The target is a DUF1330 domain-containing protein from Rhodobacterales: MFCVLLTIGPPGEDFRPLEAYEATVLPLLADYGGERLVCLRHLDTGGETHLYAFPDEAAFERYMADPTRRRAAAPVDQAGITTGYQPVVML

The starting design is a minibinder of 63 residues: SAREEFLRDKIEMLELILAMLESALRNYGDKLSDDDRAHLESEIANARAILRRTIAEYEAAVQ

Modelled complex:
């Protein structure tokens, strides 16, 4: 299993790019055997942290390269919403 | 198999997530806003649903 934390910075006044991104990528995860196990909201900023599980790192890399995911991510980046991916393991 | 190992690892991760979320609800639920408590309860329900599906997939794979 390959687990990744996605950290999403605050969306500002316009939540629509982030909402559209999430609506697109949540069903797309399944095409690569992935799933979002938990979604956390940051109390002070309105940012989010997601935990994704994939079968392996290659599956995650294919998901990241998916043209539909990349197209959905562009408006998020253009809105100045920061995103970061960190591979993680359970201790 | 690699699929069976993945499903077993996913079950273990989900069990830990649920233990953590249920502990948070038990220890802090009354201190949360109504909206924050509802979100926590929603995440518990989501993790339980994923766990049930993952157990069913694992049991089917080991037949």
């Amino acid at each position: 299993m390959f687990c990744v934390l996605l950290t999403i910075g605050p969306p500002g006044e316009d939540f629509r790019p982030l909402e559209a991104y999430e609506a697109t990528v949540l069903p797309l995860l399944a095409d690569y055997g992935g799933e979002r196990l938990v979604c956390l909201r940051h109390l002070d900023t309105g940012g989010e942290t997601h935990l994704y599980a994939f079968p392996d790192e290659a599956a995650f890399e294919r998901y990241m390269a998916d043209p539909t995911r990349r197209r959905a991510a562009a408006p998020v980046d253009q809105a100045g919403i920061t995103t970061g991916y960190q591979p993680v393991v359970m201790l | 198999s690699a699929r069976e190992e993945f499903l077993r690892d996913k079950i273990e991760m989900l069990e830990l997530i649920l233990a953590m979320l249920e502990s948070a609800l038990r220890n802090y639920g009354d201190k949360l806003s109504d909206d924050d408590r509802a979100h926590l309860e929603s995440e518990i329900a989501n993790a339980r649903a994923i766990l049930r599906r993952t157990i069913a997939e694992y049991e089917a794979a080991v037949q």

The site consists of target strands and neighbouring loops, and two binder helices lie against it. On helix 1, Phe6 rests on the target's Met1, Phe54 and Pro55, while Met13, Leu14, Leu16 and Ile17 together cover its Leu37 and Met90. Binder Lys10 and Arg53, one from each helix, form salt bridges with target Glu35, and helix 2 also reaches the target's Cys39 backbone and Arg41.

All structures and all gains or losses in binding described here are computed, with no measurement to confirm them. Each candidate carries one replacement and is compared with the parent, the best design so far.

The first candidate, A24D, outperforms the starting design in silico by a wide margin. Neither alanine nor aspartate at this helix 1 position keeps a steady contact with the target. New packing appears elsewhere on the helix, where binder Lys10, Met13 and Ile17 meet target Leu37, Leu51 and Val38, respectively. The helix may settle differently on the site, though no direct contact explains the gain. Asp24 is carried forward.

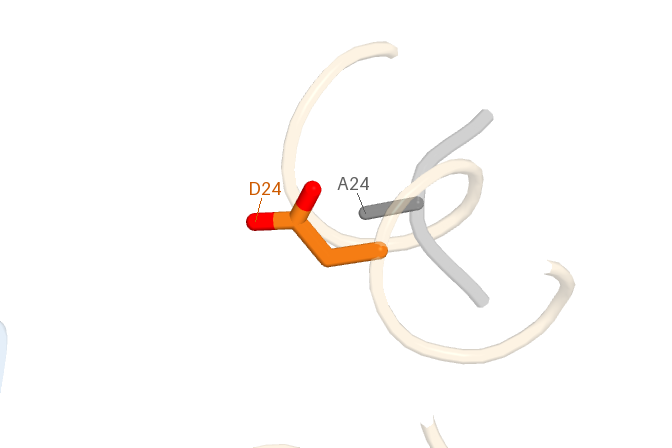
The A24D replacement, with the old side chain in gray and the new one in orange; target residues, blue in close-ups, are too distant to be drawn here. Here and below, any dashes link polar atoms that lie close in one sampled model; only those that persist from model to model count as bonds in the text.

With F6W, the candidate falls far below the parent in silico. Tryptophan keeps the contacts that phenylalanine makes with target Met1, Phe54 and Pro55, and adds Ala53. The larger ring may fit this patch awkwardly, since touching more residues need not mean complementing them better. Phe6 stays.

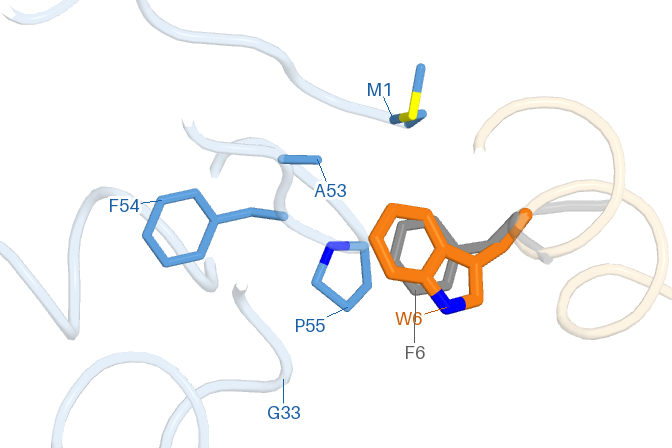
F6W beside target Met1, Gly33, Ala53, Phe54 and Pro55.

A19Q performs about level with the parent in silico. Position 19 lies on helix 1 and has no lasting target contact with either side chain, so the added amide presumably has nothing to work on. The parent keeps its alanine.

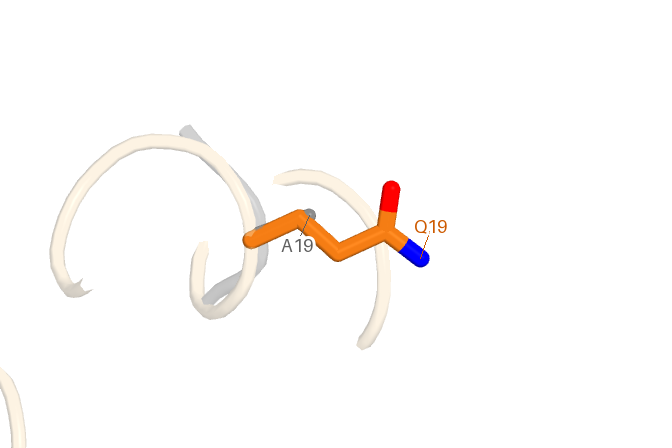
A19Q, with no target residue near enough to be shown.

The helix 2 replacement D36E underperforms heavily in silico. Asp36 forms a salt bridge with target Arg41, whereas glutamate loses that pairing and only grazes target Leu43. Binder Lys10 also loses its packing against target Leu37. Because the charge is unchanged, the likely cause is reach: one extra methylene can carry a carboxylate away from its partner. Asp36 is retained.

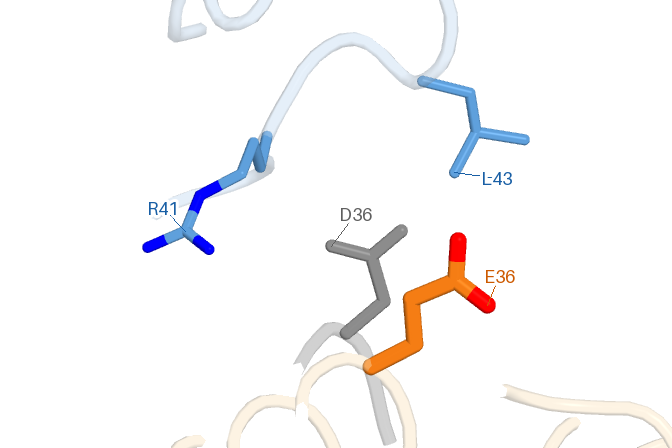
D36E with target Arg41 and Leu43.

E43Y leaves the candidate far behind the parent in silico. From helix 2, Glu43 lies against target Cys39 and hydrogen bonds to its backbone. With tyrosine, the binder cannot be placed reliably, so the new contacts are unknown. A bulky, neutral ring plausibly cannot stand in for the carboxylate beside this strand, and the replacement is dropped.

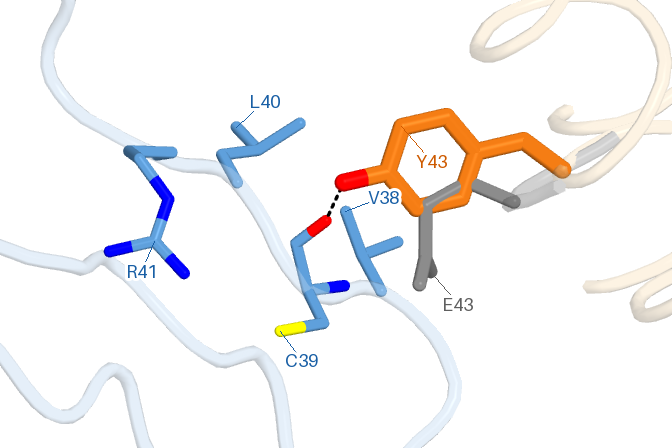
E43Y alongside target Val38, Cys39, Leu40 and Arg41.

In silico, R53A underperforms by a large margin. Arg53, on helix 2, pairs with target Glu35, while the short, uncharged alanine holds no steady contact. The packing of binder Lys10 on target Leu37 disappears as well. The result suggests that lysine alone is not enough of a partner for Glu35, and Arg53 remains.

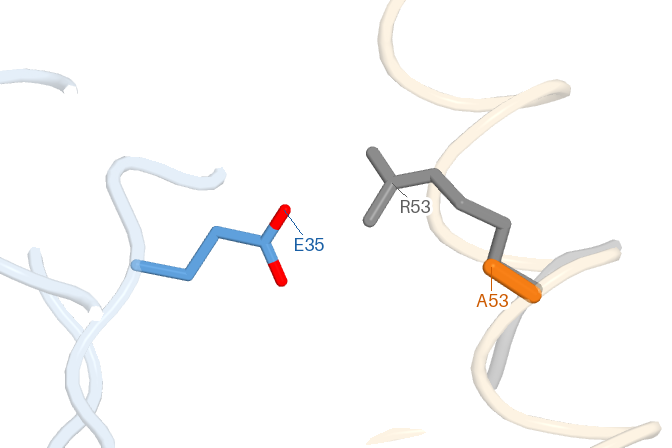
R53A and target Glu35.

The K10N candidate greatly underperforms the parent in silico. Lys10 does two jobs: its charged tip pairs with target Glu35, and its hydrocarbon stem lies against target Met1 and Leu37. Asparagine is shorter and neutral, and probably suits neither job, although the modelled complex is too uncertain to show its contacts. Lysine is kept.

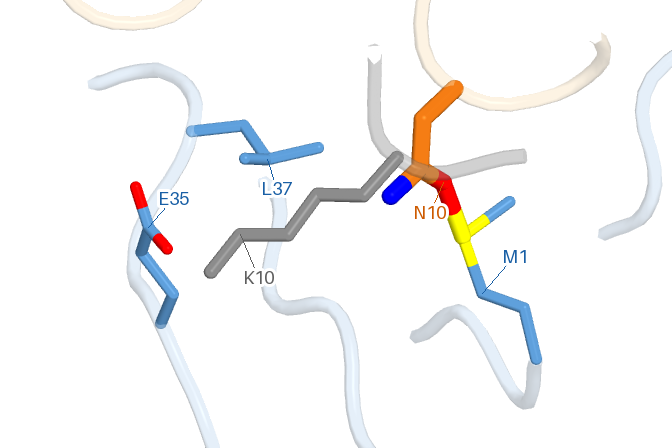
K10N with target Met1, Glu35 and Leu37.

H39F outperforms the parent in silico. His39, on helix 2, hydrogen bonds to the backbone of target Cys39 and touches both Cys39 and Arg41. Phenylalanine gives up the hydrogen bond but preserves the packing, and binder Lys10 gains packing against target Glu35. A nonpolar ring may sit more comfortably against the cysteine and the long arginine side chain, and a hydrogen bond can be worth little once the cost of shedding water is paid. Phe39 joins Asp24 in the new parent.

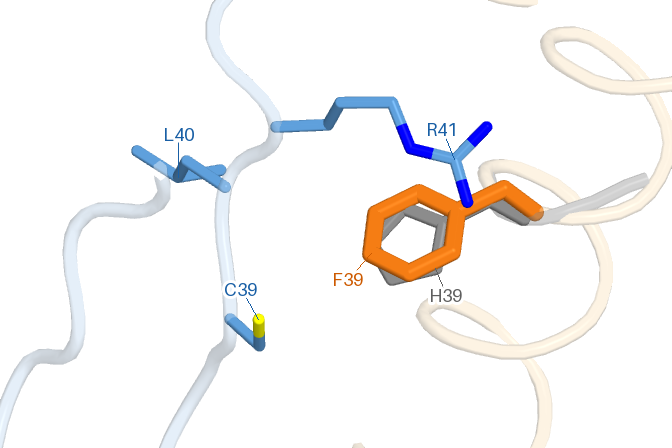
H39F next to target Cys39, Leu40 and Arg41.

F6L underperforms this parent severely in silico. The contacts of Phe6 with target Met1, Phe54 and Pro55 give way to a complex with no dependable arrangement. Leucine is hydrophobic too, so the patch seems to need something more specific, perhaps a flat ring of the size phenylalanine provides. The parent is unchanged.

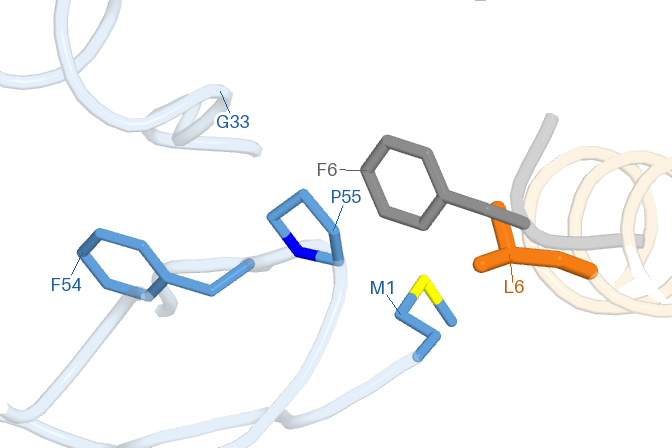
F6L among target Met1, Gly33, Phe54 and Pro55.

Adding a hydroxyl through F39Y makes the candidate underperform sharply in silico. Tyrosine still leans on target Arg41 and restores a hydrogen bond to the Cys39 backbone, but the packing on Cys39 is lost, as is that of binder Lys10 on target Glu35. Satisfying the hydroxyl may draw the ring out of its better position. Phe39 stays.

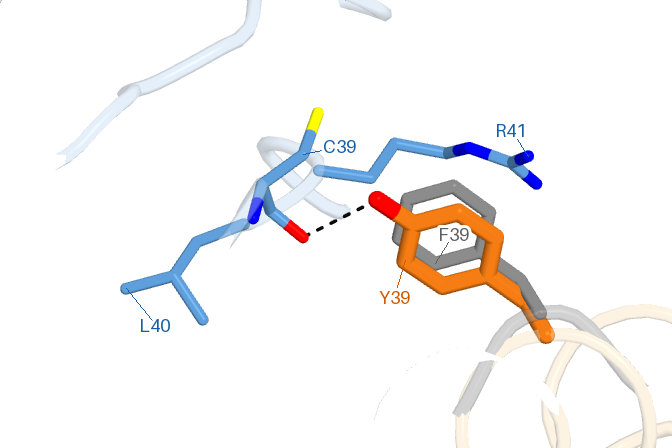
F39Y with target Cys39, Leu40 and Arg41.

K10M trails the parent by a long way in silico. In the parent, Lys10 contacts target Leu37 and Glu35 and forms a salt bridge with the latter; the methionine candidate yields no trustworthy placement. Methionine offers a similarly long, flexible chain without the charge. Taken with K10N, this points to the positive charge as important, and lysine remains.

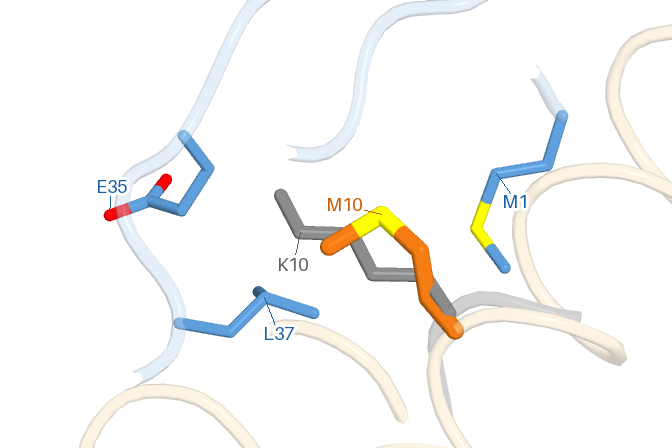
K10M near target Met1, Glu35 and Leu37.

The F6Y candidate underperforms in silico. Tyrosine maintains the packing on target Met1, Phe54 and Pro55 and adds a hydrogen bond to the backbone of target Gly33. That bond may not repay the cost of taking the hydroxyl out of water. The setback is milder than with tryptophan or leucine, consistent with a preference for this ring shape, but Phe6 is retained.

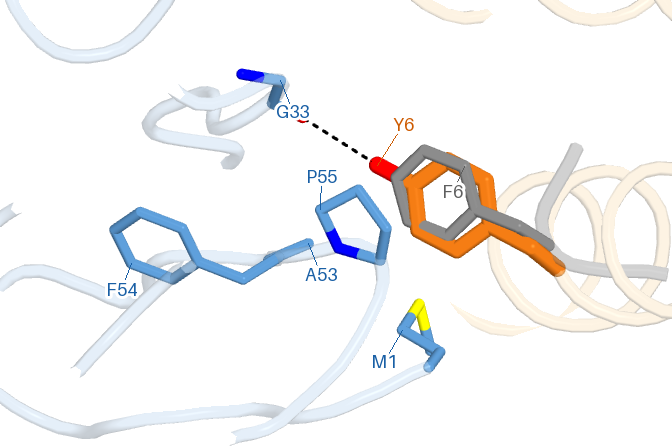
F6Y beside target Met1, Gly33, Ala53, Phe54 and Pro55.

Reversing a charge with R53D produces a candidate that strongly underperforms in silico. The salt bridge to target Glu35 is gone, and aspartate finds no stable contact in its place. Repulsion between the acids could contribute, but alanine also fares badly here, so loss of the pairing is the simpler explanation. The parent keeps Arg53.

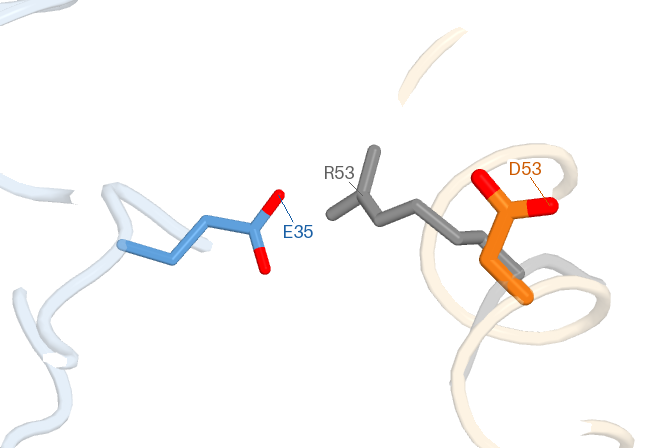
R53D shown with target Glu35.

E43F underperforms by a wide margin in silico. Phenylalanine has no side-chain group that could reproduce the hydrogen bond from Glu43 to the backbone of target Cys39, and the position of the binder becomes uncertain. Both aromatic replacements thus suggest that this spot favors a flexible hydrogen bond acceptor over a ring. Glu43 stays.

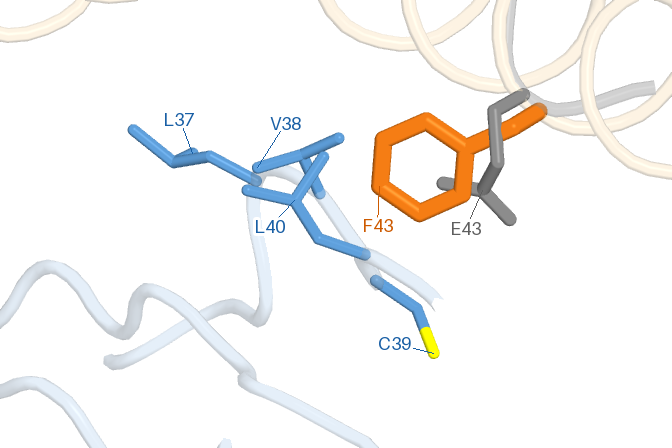
E43F laid onto the parent's pose, with target Leu37, Val38, Cys39 and Leu40.

With D9Y, the candidate performs far below the parent in silico. Asp9 sits on helix 1 against target Met1, and no reliable complex emerges for tyrosine. That modest contact does not readily explain so large a loss; either the added bulk or the missing charge could matter. The replacement is set aside.

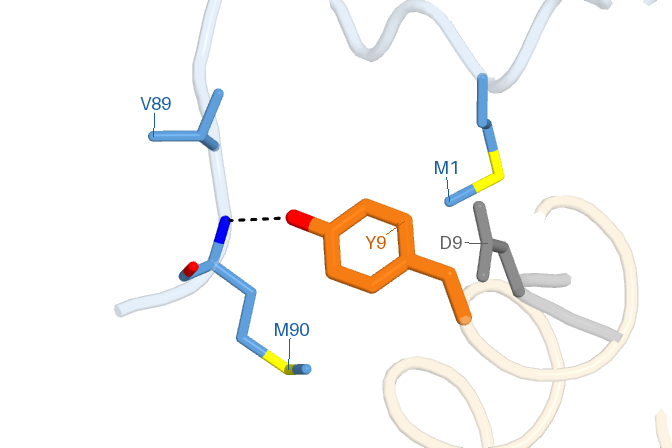
D9Y with target Met1, Val89 and Met90.

F39D underperforms the parent in silico. Aspartate forms a salt bridge with target Arg41 but surrenders the ring's packing on Cys39 and Arg41. Binder Asp36 already pairs with that arginine in the parent, so another acid may add less than the ring supplies. Phe39 is kept.

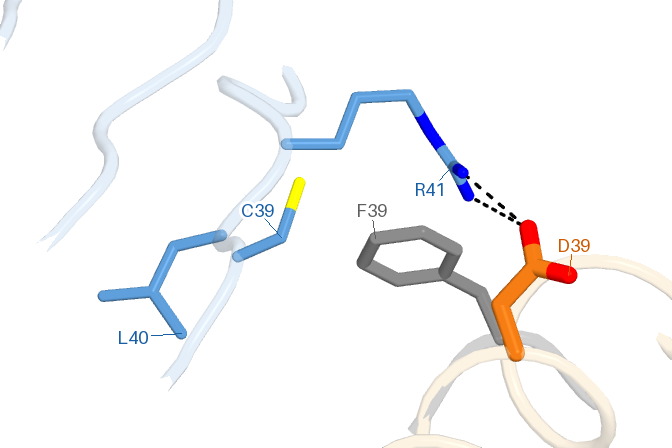
F39D alongside target Cys39, Leu40 and Arg41.

The best design overall carries A24D and H39F, and it far outperforms the starting design in silico: SAREEFLRDKIEMLELILAMLESDLRNYGDKLSDDDRAFLESEIANARAILRRTIAEYEAAVQ

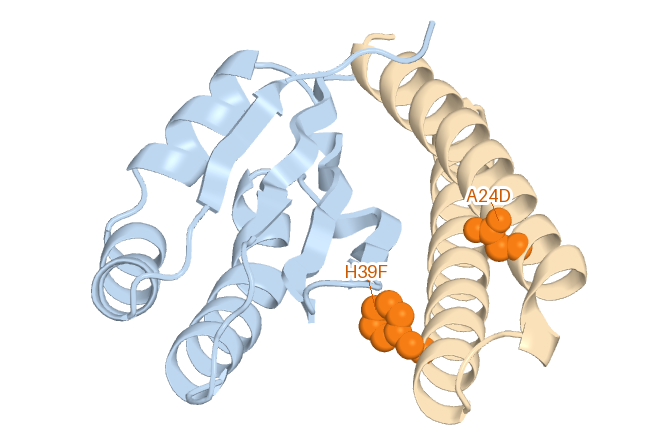
The whole final complex, with the target in pale blue, the binder in pale orange and the side chains that differ from the start as orange spheres.

Against this target, the predictions favor a hydrophobic centre bordered by well-placed polar groups. Binder Met13, Leu14, Leu16, Ile17, Leu21 and Ile50 cover the surface around target Leu37, Val38 and Met90, although no replacement tests them. Phenylalanine is preferred at binder position 6, against target Met1, Phe54 and Pro55, and at position 39, against target Cys39 and Arg41. The favored polar arrangement has binder Lys10 and Arg53 pairing with target Glu35, the short Asp36 meeting target Arg41, and Glu43 bonding to the target's Cys39 backbone. Aspartate is also preferred to tyrosine at binder position 9 and to alanine at position 24, where its benefit appears indirect.

The predictions argue against removing the positive charges at positions 10 and 53, lengthening the acid at 36, putting an aromatic ring at 43 or resizing the side chain at 6. They also discourage exchanging either phenylalanine for a more polar residue, even one that gains a hydrogen bond or a salt bridge.